User: The target is a DUF2513 domain-containing protein from Paenibacillaceae, possibly just one domain of it.

Target sequence: MKRNMEIVIEIAKAIEERTSEQRFLEFIILDDKYDHDIVQYQLKLMWKANLIEAMDISSMDGEEYLPGDLTWAGHEFLDAARNDNVVERAKGMAKEKGFEFASLPFDLAKDLLVHAAKGWFGLE

Starting minibinder sequence: SGMSREALFHKRLRNVLRAGRQLRKRENRLADLLAAGDKASPEQVEEARRKVAEADAELQKREVELAQ

Where is the site?

Model: It spans hydrophobic target residues such as F24, F27, I57 and L66, and charged ones such as R23, D31, D61 and E64. The starting binder meets it with its first helix. Every structure and binding outcome here is computed, not measured.

User: Is the L17→Y variant worse at binding than the starting design?

Model: No, it is predicted to be better, and becomes the parent, the best design so far. In the first helix, L17 touches target E26, F27 and L66. Tyrosine keeps F27 and L66 and adds I28, H36, I57 and E64, so its larger ring probably fills this mostly hydrophobic patch better. Nearby, binder L13 shifts from target I57 to F24 and M55.

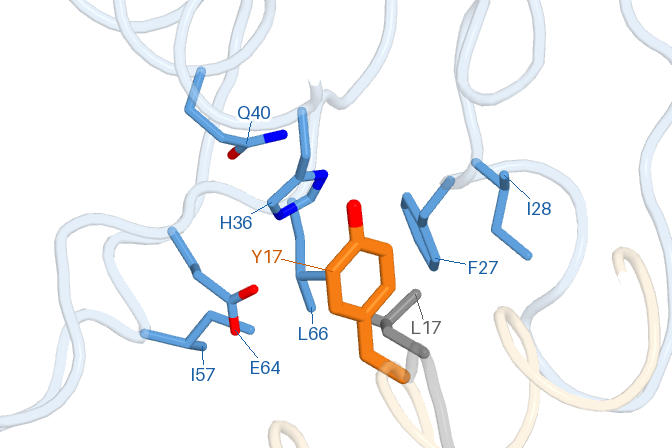
L17→Y, with the old side chain gray, the new one orange, and target residues including F27, I28, H36 and I57 blue. Throughout, dashed lines are the polar contacts of just the one model drawn; only those that persist from model to model count as bonds in the text.

User: If the parent carries H10→K, does binding get stronger?

Model: Yes, the prediction is stronger, and this becomes the parent. Early in the first helix, H10 only grazes target M55, D56 and I57. Lysine settles against I57, plausibly using its long, flexible carbon chain, though binder Y17 loses touch with target E64.

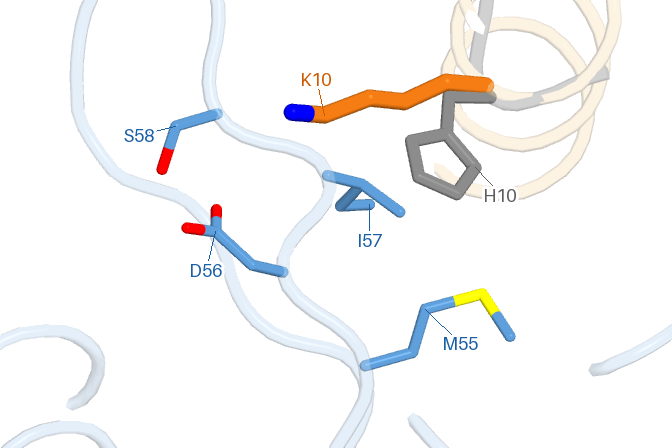
H10→K beside target M55, D56, I57 and S58.

User: Is L66→M expected to keep, gain or lose binding?

Model: Likely to keep it, and the parent stays. Binder L66, near the end of the second helix, rests against target F24, while methionine finds no lasting contact. That peripheral contact seems to contribute little.

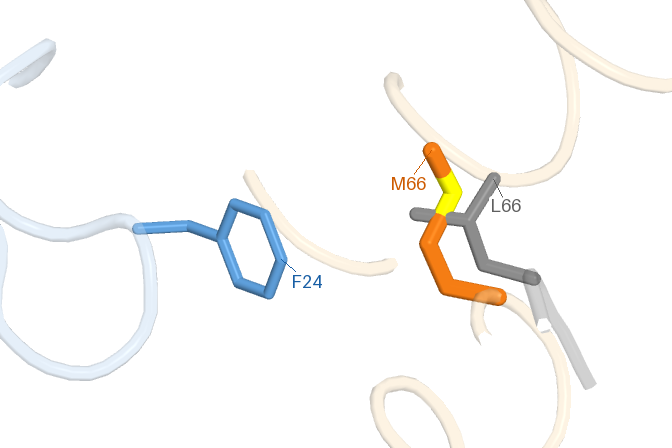
L66→M beside target F24.

User: Is the variant with K10→H, R18→P and D56→K worse than the parent?

Model: Yes, far worse in the prediction, with no reliable placement on the target. In the parent, K10 touches target I57, first-helix R18 forms salt bridges with D61 and E64, and second-helix D56 pairs with R23. Proline can disrupt a helix and lysine could repel R23, but the effects cannot be separated.

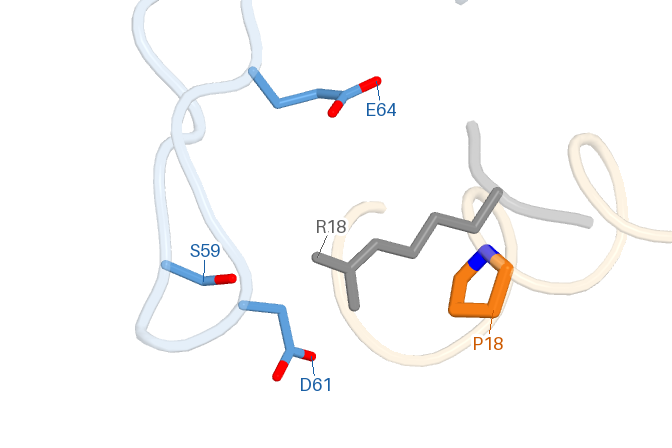
R18→P near target S59, D61 and E64.

User: Would R21→Q strengthen binding?

Model: No, predicted binding weakens greatly, and the binder cannot be placed with confidence. From the first helix, R21 lies against target I28 and H36, hydrogen-bonds to H36 and forms a salt bridge with D31. Shorter, neutral glutamine probably cannot supply that combination of reach and charge.

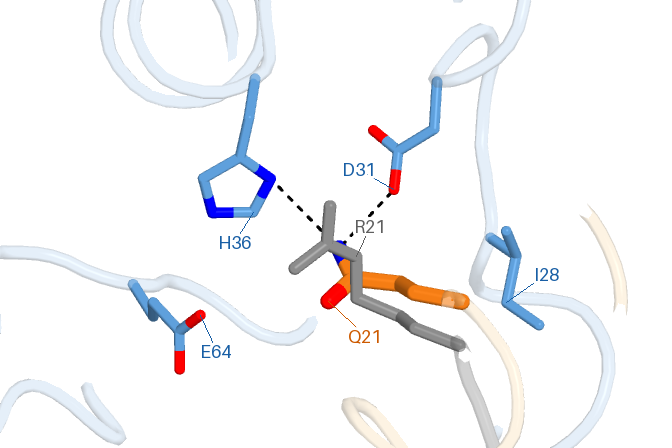
R21→Q near target I28, D31, H36 and E64.

User: Do Y17→L, D56→H and E63→L together keep, gain or lose binding?

Model: They are likely to lose a great deal. Leucine at 17 retains only target F27 and L66. In the second helix, D56 and E63 both give up salt bridges to target R23: histidine has no stable partner, and leucine touches L25. The binder shifts and its R18 loses its polar contacts, so the damage may be shared.

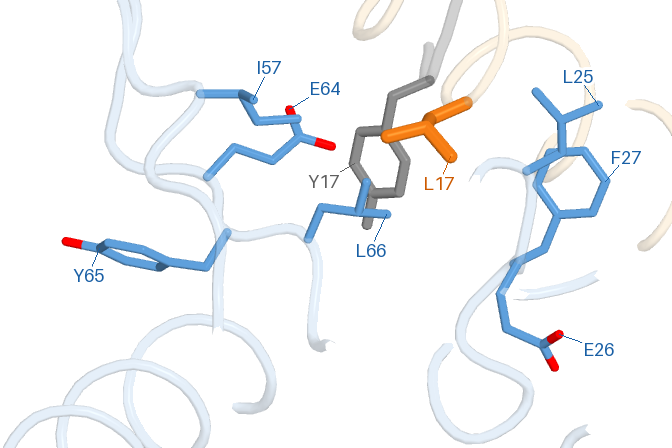
Y17→L near target F27, I57 and L66.

User: Is the variant with K10→M, V16→T and R21→Q worse than the parent?

Model: Yes, it is predicted to be far worse, and its position is uncertain. In the parent, K10 meets target I57 and first-helix V16 meets F24, a ring that may suit polar threonine less. R21→Q is very damaging alone, so little can be learned about the other replacements.

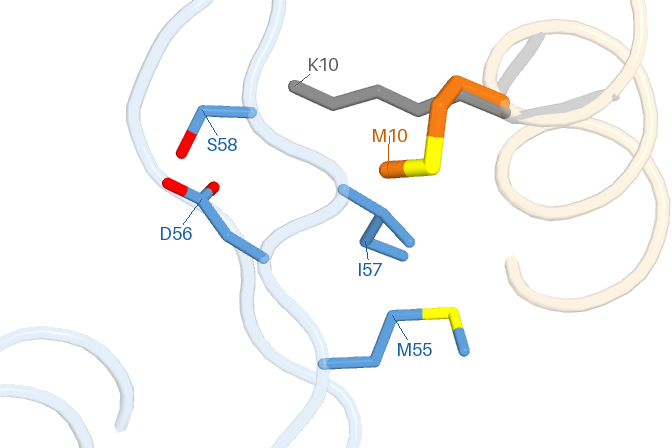
K10→M near target M55, D56, I57 and S58, with the variant overlaid on the parent's pose.

User: Would F9→L, L13→I and R18→M make binding stronger?

Model: No, modelled binding is much weaker, with no dependable arrangement. Along the parent's first helix, F9 skims target M55, L13 touches F24, M55 and L66, and R18 pairs with D61 and E64. Methionine cannot form those salt bridges, a plausible cause that this variant does not isolate.

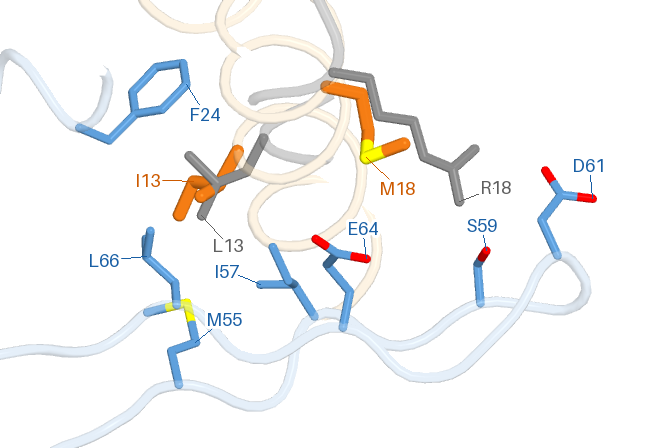
L13→I and R18→M near target F24, M55, D61 and E64.

User: Is binding kept, gained or lost with L13→I, R21→N and N28→R?

Model: Much is likely lost, and no convincing complex emerges. Besides altering L13's hydrophobic contact, this removes R21's salt bridge to target D31 and replaces N28, which hydrogen-bonds to target D32 from further along the first helix. Asparagine at 21 is neutral and even shorter than glutamine, making it a reasonable suspect.

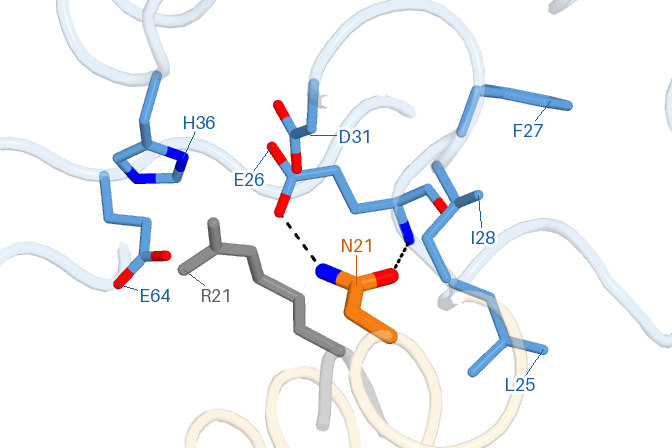
R21→N near target I28, D31 and H36.

User: Is the R14→A variant worse than the parent?

Model: Yes, far worse by prediction. First-helix R14 lies against target I57 and S59 and hydrogen-bonds to the I57 backbone. Alanine keeps only the touch on I57. Salt bridges from binder R18, R24 and D56 also disappear, suggesting that R14 helps seat the whole binder.

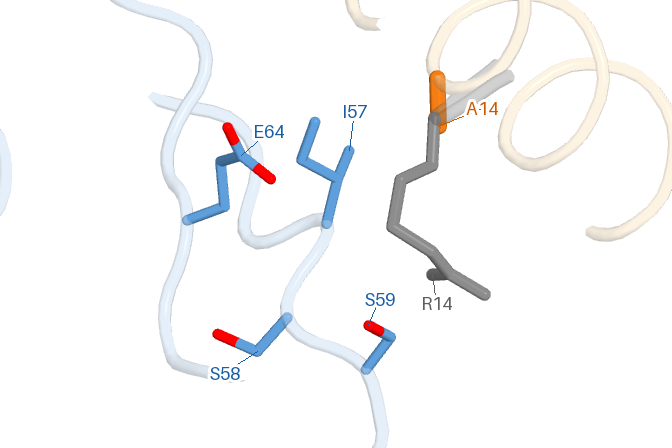
R14→A beside target I57, S58 and S59.

User: If the binder carries R18→I, does binding get stronger?

Model: No, it is expected to weaken sharply, leaving the placement unresolved. R18 hydrogen-bonds to target S59 and bridges to D61 and E64. Isoleucine can do neither, so this acidic loop appears to need a charged partner. That could also account for the results with proline and methionine here.

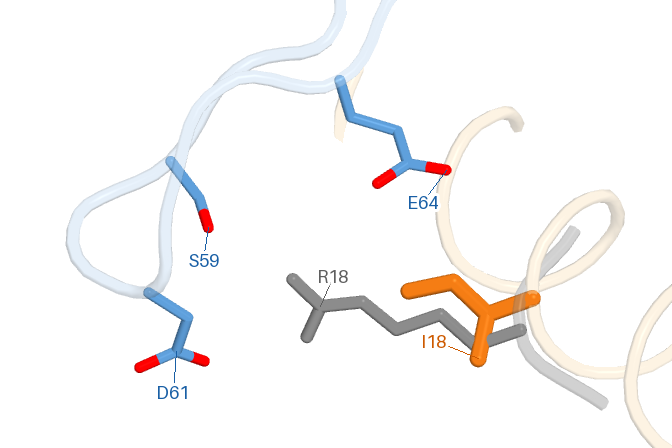
R18→I near target S59, D61 and E64.

User: Should N28→L keep, gain or lose binding?

Model: It is likely to lose binding. Leucine still touches target D32 but cannot make asparagine's hydrogen bond, and a hydrophobic group probably suits that carboxylate poorly. Binder Y17 regains target E64, without making up the loss.

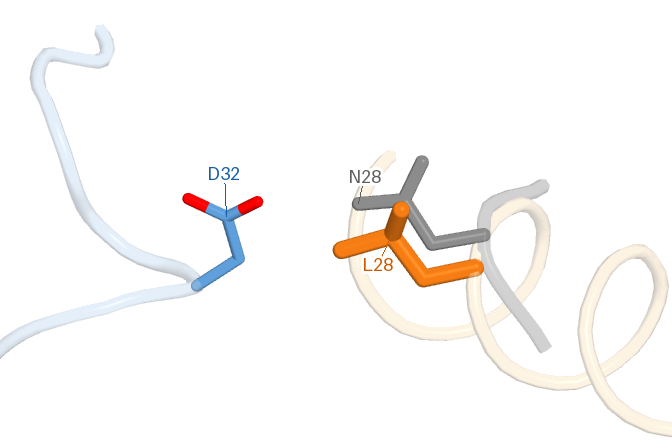
N28→L beside target D32.

User: Is the variant with L13→I, G20→A and V64→E worse than the parent?

Model: No, it is predicted to be better, and becomes the parent. I13 keeps target F24 but drops M55 and L66. First-helix G20 only brushes target L25 and I28, whereas alanine rests on F24 and may also stabilize the helix. Binder position 64, in the second helix, has no regular target contact either way. Binder R24 gains target L25 and I28. No single replacement can be credited, but isoleucine at 13 is evidently tolerated in this combination.

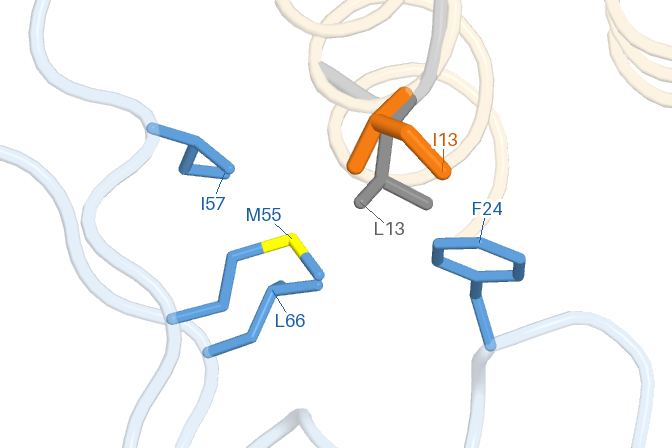
L13→I near target F24, M55, I57 and L66.

User: Would A20→S, R21→A and L66→F strengthen binding?

Model: No, predicted binding falls steeply, with no trustworthy fit. In the parent, A20 and L66 both touch target F24, while R21 engages I28, D31 and H36. Losing arginine could suffice, as in earlier variants, so serine and phenylalanine cannot be judged separately.

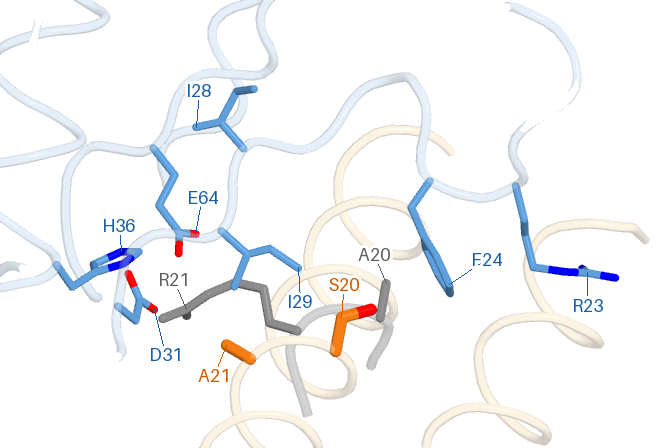
R21→A and A20→S near target F24, I28, D31 and H36.

User: Are R24→Q, K25→W and Q60→M together expected to keep, gain or lose binding?

Model: Likely to lose it. In the first helix, Q24 trades arginine's salt bridge to target E21 and contacts with L25 and I28 for I29, while W25 reaches D31 where lysine has no firm contact. Second-helix M60 loses glutamine's faint touch on target R23. Binder Y17 gains a hydrogen bond to target Q40, among other new contacts, but I13 and V16 leave F24. The losses seem to outweigh the gains.

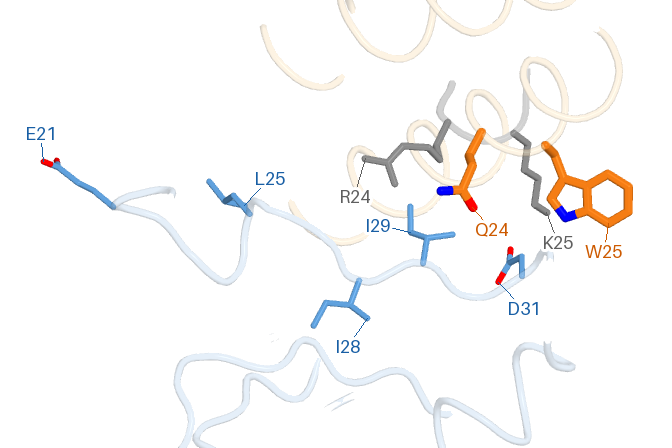
R24→Q and K25→W near target E21, L25, I28, I29 and D31.

User: Is the R14→I variant worse than the parent?

Model: Yes, the model makes it far worse. Isoleucine touches target I57 but loses S59 and the backbone hydrogen bond, and binder R18 lets go of target E64. Alanine fares similarly, so hydrophobic contact alone seems insufficient here.

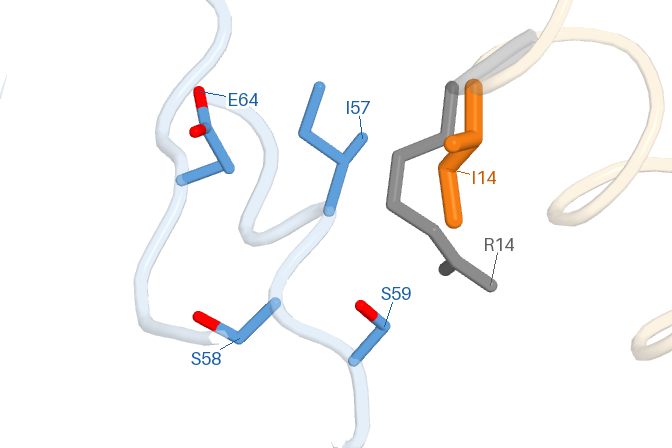
R14→I beside target I57, S58 and S59.

User: If the binder carries D56→E, does binding get stronger?

Model: No, it is predicted to weaken. Both acids form a salt bridge from the second helix to target R23, so the contacts do not explain the difference.

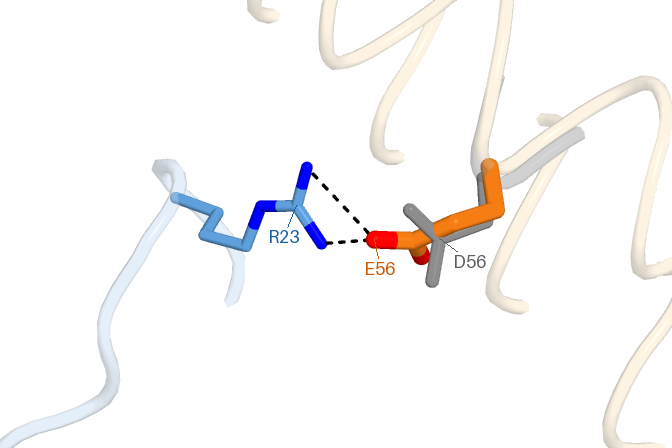
D56→E beside target R23.

User: Which design is best overall, and what does this target want?

Model: The best carries H10→K, L13→I, L17→Y, G20→A and V64→E. It is predicted to bind far better than the starting design, with a confidently modelled interface.

Its sequence: SGMSREALFKKRIRNVYRAARQLRKRENRLADLLAAGDKASPEQVEEARRKVAEADAELQKREEELAQ

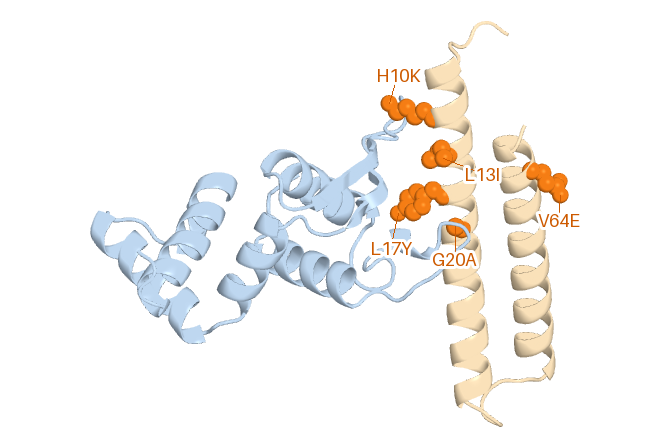
The final complex, with the target pale blue, the binder pale orange and side chains that differ from the start as orange spheres.

The predictions favor a first helix that combines hydrophobic packing with three arginines: R14 for the target's I57 backbone, R18 for S59, D61 and E64, and R21 for D31 and H36. They prefer tyrosine to leucine at binder position 17, against target F27, I28, H36, I57 and L66, and lysine to histidine at 10, against I57.

With less direct evidence, they favor nonpolar I13, V16 and A20 around target F24, binder R24 opposite target E21, and acidic binder residues at 56 and 63 facing R23. Binder position 66 accepts leucine or methionine.

They argue against leucine at 28, glutamate in place of aspartate at 56 and, most strongly, uncharged replacements for R14, R18 or R21.